# Side-chain swaps in a minibinder against an SCO family protein

The target was an SCO family protein from Pseudomonadota, possibly a single domain of it. The site combined its N-terminal helix and the loop that follows, a cysteine-bearing loop with its adjoining helix, and loops near the C-terminus. All structures and changes in binding described here came from computation, not experiment.

Target sequence: MCAGLFAVATASAVSRSTVSYEAPAVTLVRADGKSVSLPQELDDGRPVLLNFIFTTCSSICPLTSRTLEEFQRQLGAEAAKVHLMSISIDPEQDTPARLTEYAHRFHAGPQWQYYTGTTAASITAQKAFDVYRGEKMSHTAVTLLRAAPGKPWLRIEGFVTPDELVDDYRNLLAAP

Starting binder, 64 residues in three helices: EDDDDFIDALFRFILKMRKGTLTEEDLREFLRELKKFRKKDPEDYERFIRQLRKDYERALRRRR

Modelled complex:
Amino acid sequence: MCAGLFAVATASAVSRSTVSYEAPAVTLVRADGKSVSLPQELDDGRPVLLNFIFTTCSSICPLTSRTLEEFQRQLGAEAAKVHLMSISIDPEQDTPARLTEYAHRFHAGPQWQYYTGTTAASITAQKAFDVYRGEKMSHTAVTLLRAAPGKPWLRIEGFVTPDELVDDYRNLLAAP
Amino acid sequence: EDDDDFIDALFRFILKMRKGTLTEEDLREFLRELKKFRKKDPEDYERFIRQLRKDYERALRRRR
Repeated sequence: MCAGLFAVATASAVSRSTVSYEAPAVTLVRADGKSVSLPQELDDGRPVLLNFIFTTCSSICPLTSRTLEEFQRQLGAEAAKVHLMSISIDPEQDTPARLTEYAHRFHAGPQWQYYTGTTAASITAQKAFDVYRGEKMSHTAVTLLRAAPGKPWLRIEGFVTPDELVDDYRNLLAAP
Repeated sequence: EDDDDFIDALFRFILKMRKGTLTEEDLREFLRELKKFRKKDPEDYERFIRQLRKDYERALRRRR
């Protein structure tokens, strides 16, 4: 009866860790149709917020995207200073056109870009950031923050609220 | 937009729970939307429950 509510309450306890990742040399396809280098997209000089999504998920993925929508709104003018990157884990279904529709659903600003590509490129990216789980239905909520190229990543596992994410972002940028 | 009804309810529920402002009416609204979601998409419902269970188990491990 209340097992789902209890699980939600306990799952709201997020975990945070600092991890070093190396971006794999893969080519992805941006929602505008352009083929791009993942390392180059990550290393454009801005702080990065990275997550992984698939558009046919009707529950958990939209929840994390709703969080990023609100994060974007809370940052206001500062939102242009962070590169939000959402990479599809289901590129066979997630065409550039579907990603464009998904971006519109969450009112993504120009700093929030969506990426698809080949299945192999997607899996390589997922493994490099330790989010690969073998199938899309086993996907879990992971939000990754990096202050600048060459810096370690803050890995947030679980559902983080927009207020918490803004705090995490600003604390990350203020660190010496 | 109608596909977002459960997500909006869940988002509001979690935020209010974290703030300590969750009411009985909020709980009833969430349970109604959860029931609709289960009927509309039983496979995604089971995935949602599995995700919550895994998150709960992780939280328990960290409290040790």

Each mutant was made from, and compared with, the best design up to that point, called the baseline.

## 1. D4S and L52M

Binder Asp4, in helix 1, formed salt bridges with target Arg66 and Arg105, while Leu52, in helix 3, rested on target Ala7 and Val8. Together the swaps left predicted binding about the same, and the baseline stood. The binder shifted, Ser4 made no lasting contact, and Met52 reached target Ile60. Either the salt bridges mattered little or new packing offset their loss.

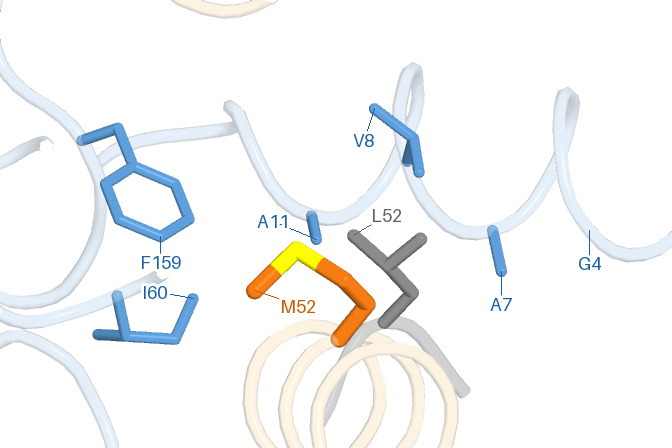
L52M near target Ala7, Val8 and Ile60, with the old side chain gray, the new one orange and target residues blue. These views use one predicted model apiece and draw its polar contacts as dashes; some don't hold up in repeat predictions, and the text doesn't count them.

## 2. D41G and F48R

Binder Asp41, in the loop before helix 3, hydrogen-bonded to target Ser58, and Phe48, within that helix, grazed target Val8, Ser59 and Ile60. This mutant was predicted to impair binding and was dropped. The binder moved, Gly41 lost contact, and Arg48 took up a hydrogen bond to Ser58. A looser loop or a charge near nonpolar groups could each have been responsible.

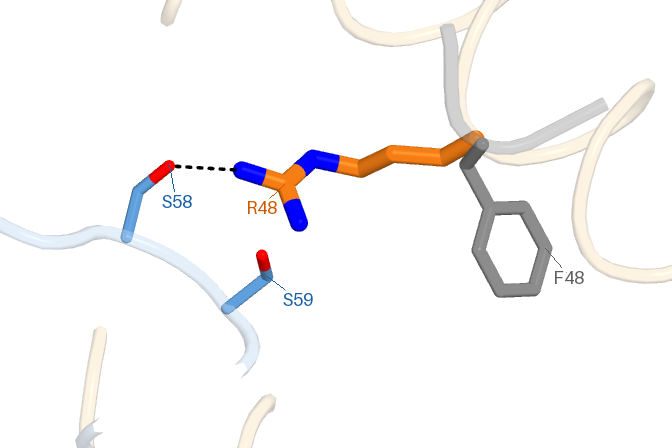
F48R near target Ser58 and Ser59, with the old binder overlaid on the new pose.

## 3. F37L

Phe37, in binder helix 2, lay against target Ser59. The swap was predicted to improve binding greatly, and the mutant became the baseline. Leu37 only brushed target Ser58 and Ser59, but binder Asp41 now packed against Ser58, and binder Asp44 gained a hydrogen bond to Ser59 and contact with target Met137. Removing the bulky ring probably let these aspartates settle against the serine loop.

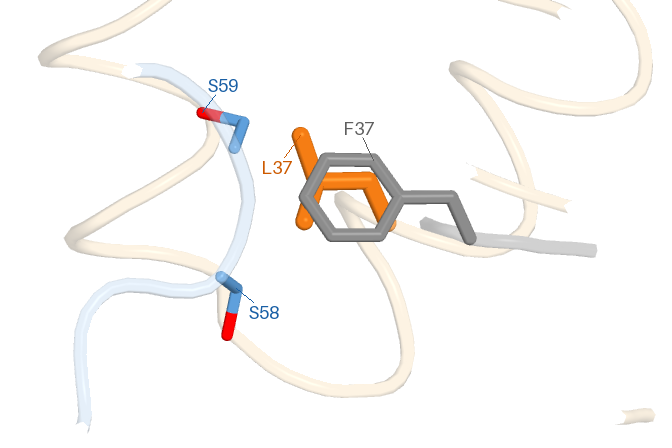
F37L beside target Ser58 and Ser59.

## 4. D3H

Asp3, near the start of binder helix 1, made only glancing contact with target Arg105. Histidine here was predicted to impair binding severely and was not kept. His3 had no stable partner, and binder Ile7 and Ile14 lost their packing on target Leu63. Helix 1 may have seated differently, though the contacts did not explain so large an effect.

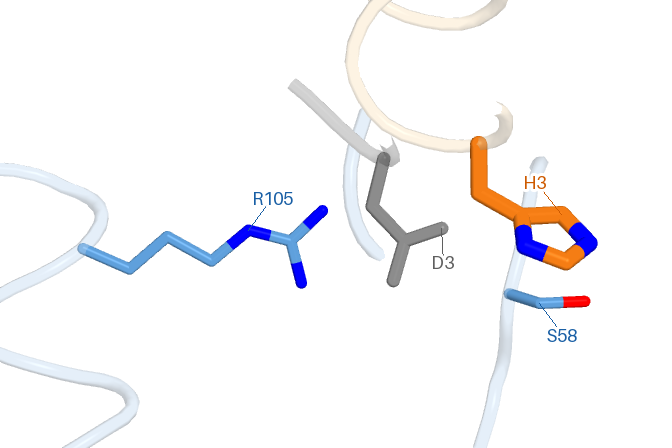
D3H with target Ser58 and Arg105.

## 5. R47M and R58H

Both positions lay in binder helix 3. Arg47 packed against target Phe54, Ile60 and Met137 and hydrogen-bonded to the backbone of His139. Arg58 bonded to the backbone of target Ala13 and Glu157 and touched Val14 and Ser15.

The pair was predicted to improve binding and joined F37L in the baseline. Met47 gave up the hydrogen bond but packed against all four of its predecessor's partners. His58 kept the Ala13 bond and lay along target Ala13, Val14, Ser15 and Glu157. Uncharged methionine plausibly suited its largely nonpolar pocket better, but neither swap was tested alone.

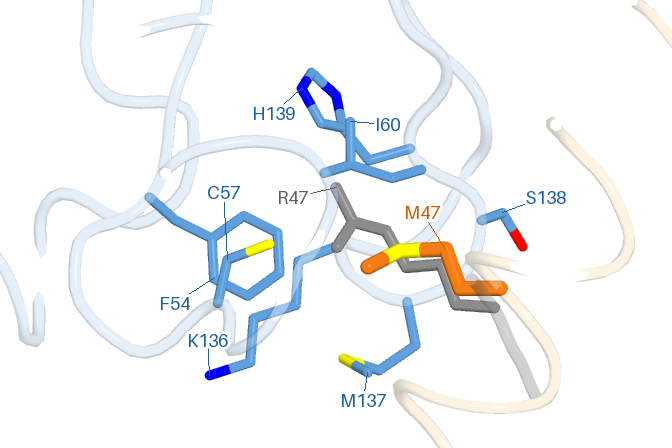
R47M among target Phe54, Ile60, Met137 and His139.

## 6. L31Y

Leu31, in binder helix 2, touched target Met1 and Leu5. Predicted binding hardly changed, so leucine stayed. Tyr31 held on to Leu5 but not Met1, suggesting that this edge of the site had room for a ring without rewarding it.

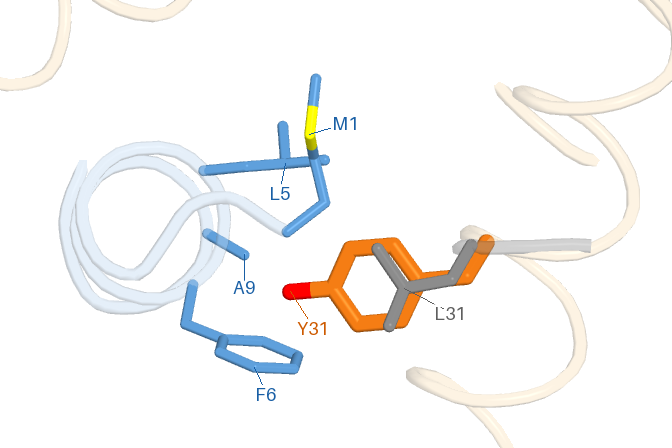
L31Y near target Met1, Leu5 and Phe6.

## 7. E43K

Binder Glu43, early in helix 3, leaned on target Met137. Reversing its charge was predicted neither to improve nor to impair binding appreciably, and the swap was set aside. Lys43 just skimmed Met137. With no charged target partner in contact, the sign of the charge probably mattered little.

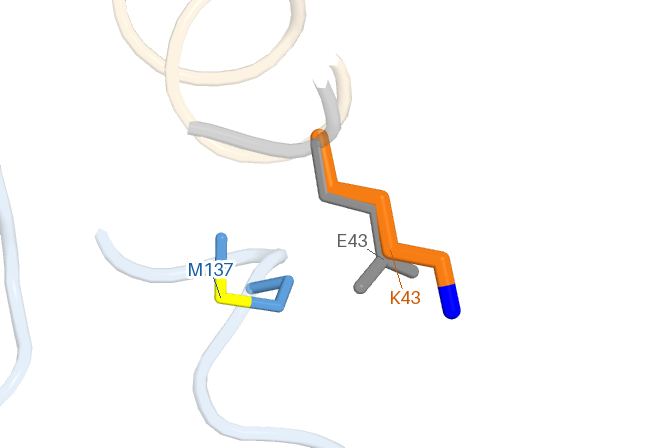
E43K beside target Met137.

## 8. R18V and A59V

Arg18, in binder helix 1, hydrogen-bonded to target Ser12 and the backbone of Ser12 and Phe159, packed on Ala13 and Thr161, and formed a salt bridge with Glu164. Binder Ala59, in helix 3, sat against target Ala11 and Ser12.

The two valines were predicted to impair binding and were discarded. Val18 retained only Thr161, while Val59 met target Val8 and Ala13. Losing the arginine's polar network was a likely cause, although added bulk at position 59 may have contributed.

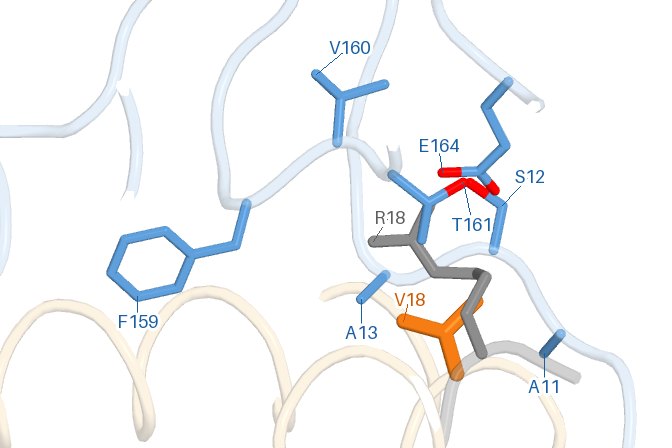
R18V with target Ser12, Phe159, Thr161 and Glu164.

## 9. L15Q and Q51E

Binder Leu15, in helix 1, touched target Thr161. Gln51, in helix 3, packed against target Ile60, Ala141 and Phe159 and hydrogen-bonded to the Ala141 backbone. Binding was predicted to remain similar, and the baseline was retained. Gln15 touched target Thr161 and Pro162, while Glu51 preserved the glutamine's contacts and added target Thr140. Glutamate's similar shape and oxygen acceptors probably let it fill the same role.

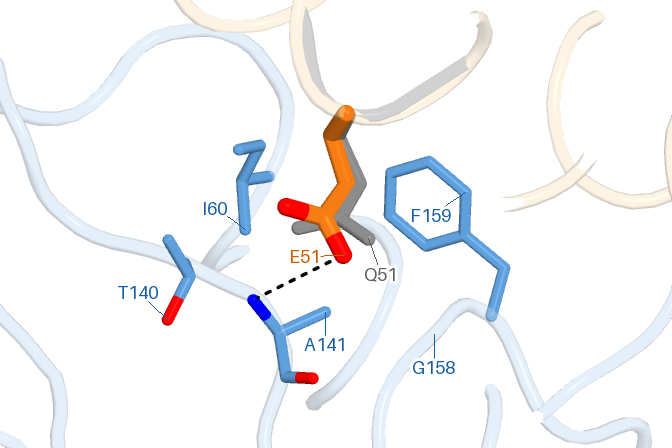
Q51E among target Ile60, Thr140, Ala141 and Phe159.

## 10. D4E

In this baseline, binder Asp4 formed a salt bridge with target Arg105. Lengthening it made no real difference to predicted binding, so aspartate remained. Glu4 kept the bridge, as might be expected when two flexible charged side chains meet at the rim of a site.

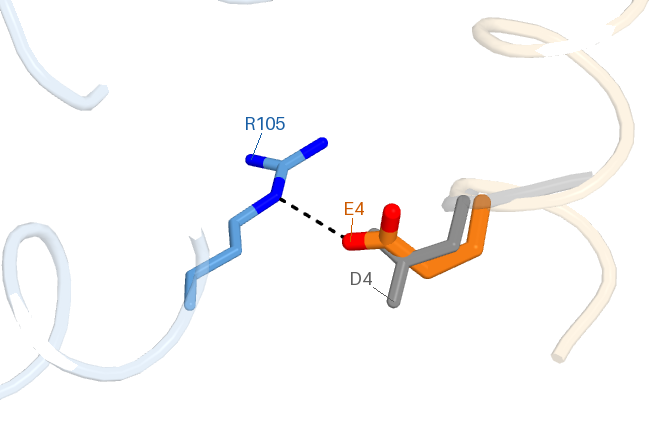
D4E facing target Arg105.

## 11. L31F

Binder Leu31 again started out against target Met1 and Leu5. With phenylalanine, predicted binding stayed level, and the swap was not adopted. Phe31 kept Leu5 and exchanged Met1 for target Phe6. Like tyrosine, it seemed to offer packing no better than leucine's.

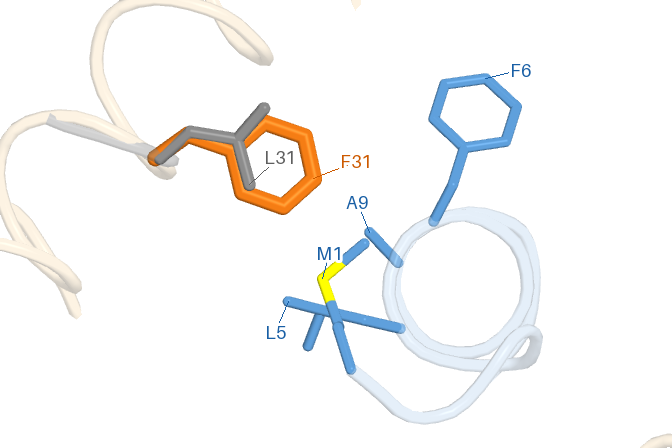
L31F near target Met1, Leu5 and Phe6.

## 12. L22W and Q51I

Leu22, in the binder's first loop, lightly contacted target Ala9, while binder Gln51 held its hydrogen bond to the target Ala141 backbone. The combination was predicted to impair binding and went no further. Trp22 reached target Thr10. Ile51 packed against target Ile60, Thr140, Ala141 and Phe159, but its side chain could not hydrogen-bond. That loss was a plausible cause, though the tryptophan could not be ruled out.

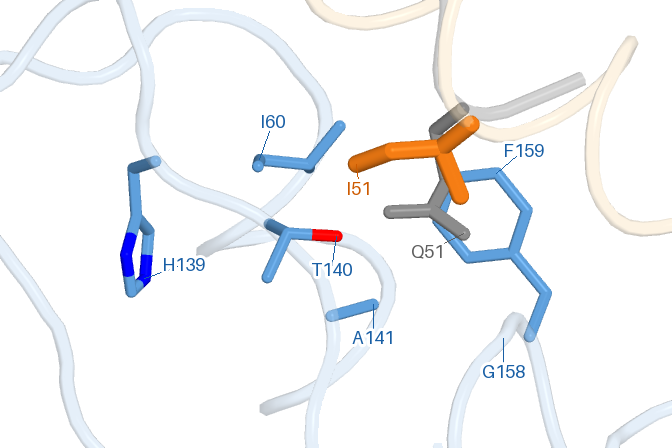
Q51I among target Ile60, Thr140, Ala141 and Phe159.

## 13. D55A

Asp55, in binder helix 3, packed on target Gly158, hydrogen-bonded to the Phe159 backbone, and shared a main-chain hydrogen bond with target Ala13. Trimming it was predicted to impair binding, so Asp55 stayed. Ala55 touched only target Ala11, and binder Arg18 also lost its bond to Phe159. The aspartate appeared to anchor a polar network shared by helices 1 and 3.

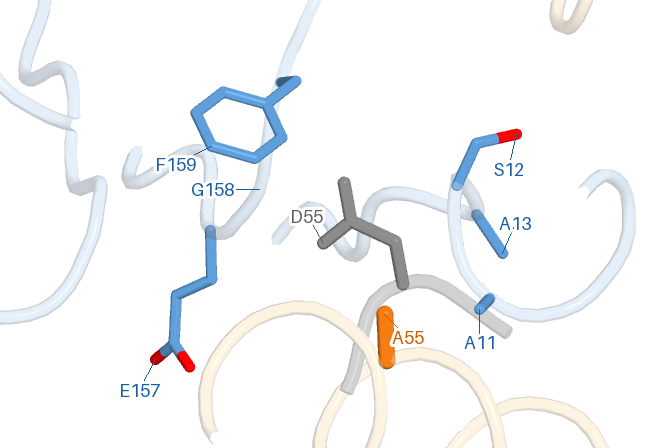
D55A near target Ala11, Ala13, Gly158 and Phe159.

## 14. Q51M

Binder Gln51, bonded to target Ala141 and flanked by target Ile60 and Phe159, was now swapped alone. The mutant was predicted to impair binding sharply and was rejected. Met51 still touched Ile60 and Ala141 but lost both the hydrogen bond and the Phe159 contact. Taken with the glutamate and isoleucine mutants, this suggested that the pocket needed a polar tip to satisfy the target's backbone.

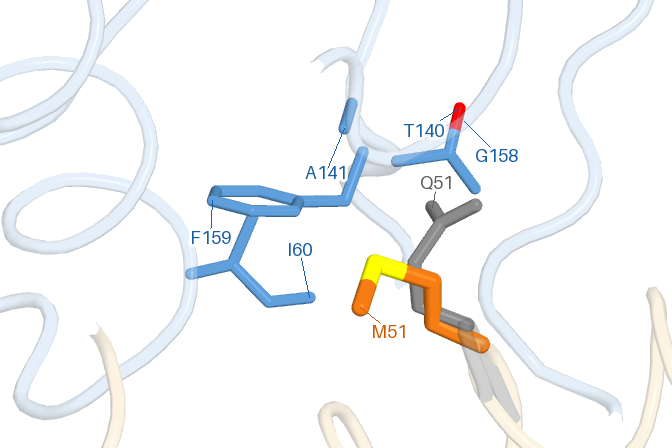
Q51M with target Ile60, Ala141 and Phe159.

## 15. R18Y

Binder Arg18 linked target Ser12, Phe159 and Glu164 through hydrogen bonds and a salt bridge. Tyrosine was predicted to impair binding heavily, and the arginine was kept. The mutant could not be placed reliably on the target, leaving its contacts unknown. Like valine, tyrosine lacked the charge and multiple donors that this spot probably required.

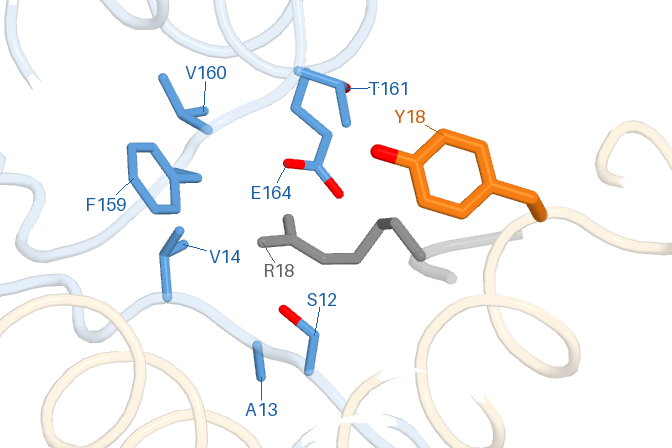
R18Y overlaid on the baseline's pose, near target Ser12, Phe159 and Glu164.

## 16. D3Q

Binder Asp3 sat at the fringe of the site, just within reach of target Arg105. Predicted binding was essentially unaffected, and the baseline held. Gln3 made the same faint contact. Since glutamine also removed the negative charge, charge loss alone was unlikely to explain the histidine result.

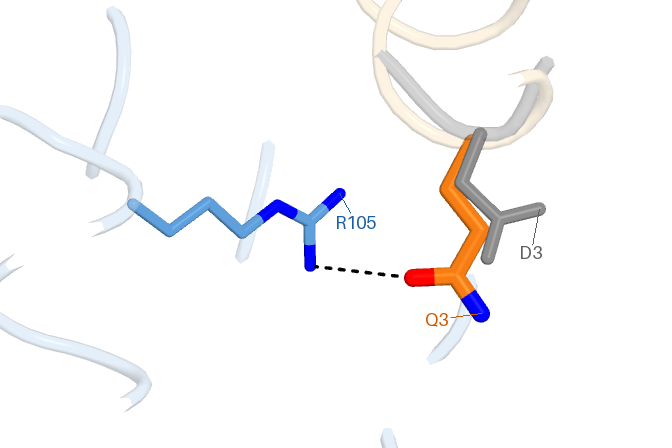
D3Q near target Arg105.

## 17. Y45F

Tyr45, in binder helix 3, had no persistent contact with the target. Removing its hydroxyl had little effect on predicted binding, and the swap was not carried forward. Phe45 likewise stayed clear of the target, so the hydroxyl probably played no part in the interface.

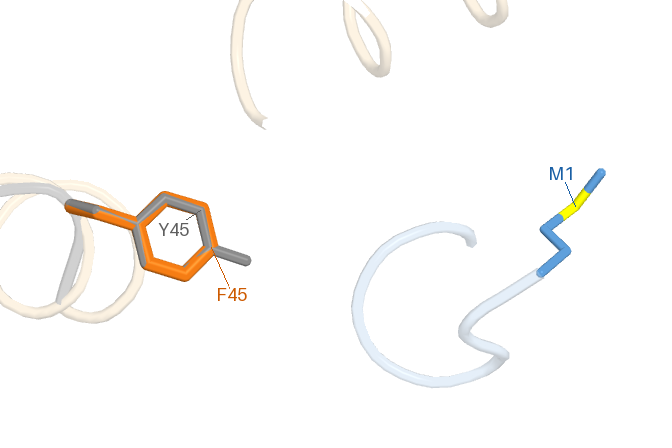
Y45F with target Met1.

## The best design and what the target favored

The best design was mutant 5, carrying F37L, R47M and R58H. It was predicted to bind far better than the starting binder, with a confidently modelled interface.

Final sequence: EDDDDFIDALFRFILKMRKGTLTEEDLREFLRELKKLRKKDPEDYEMFIRQLRKDYEHALRRRR

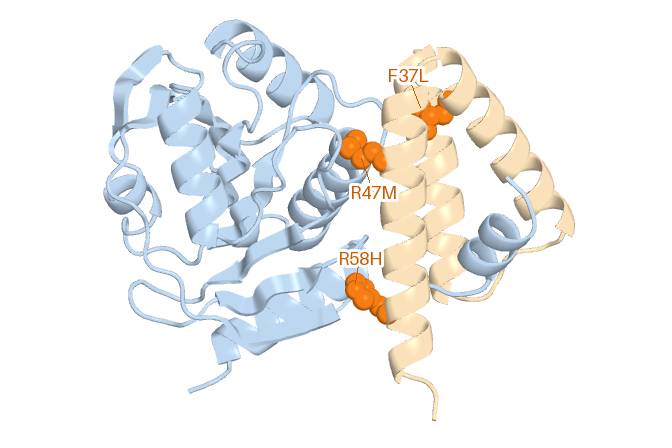
The final complex, with the target pale blue, the binder pale orange and side chains that differ from the start shown as orange spheres.

The predictions favored three polar anchors on the binder. These were arginine at 18 for target Ser12, Phe159 and Glu164, aspartate at 55 for the Phe159 backbone, and glutamine, or perhaps glutamate, at 51 for the Ala141 backbone. Around them, nonpolar binder residues Ile7, Leu10, Phe11, Ile14 and Phe48 covered target Leu63, and binder Asp8 paired with target Arg66, though none of these was tested alone.

Beside target Ser58 and Ser59, the predictions preferred leucine to phenylalanine at binder position 37, with Asp41 and Asp44 supplying hydrogen bonds. They also favored, as a pair, methionine at 47 in the pocket by target Phe54 and Ile60 and histidine at 58 along target Ala13 to Ser15.

Binder positions 4, 31, 43 and 45 tolerated the swaps tried, with no predicted gain. The changes to avoid were histidine at 3, D41G combined with F48R, and nonpolar or aromatic replacements for the anchors at 18, 51 and 55.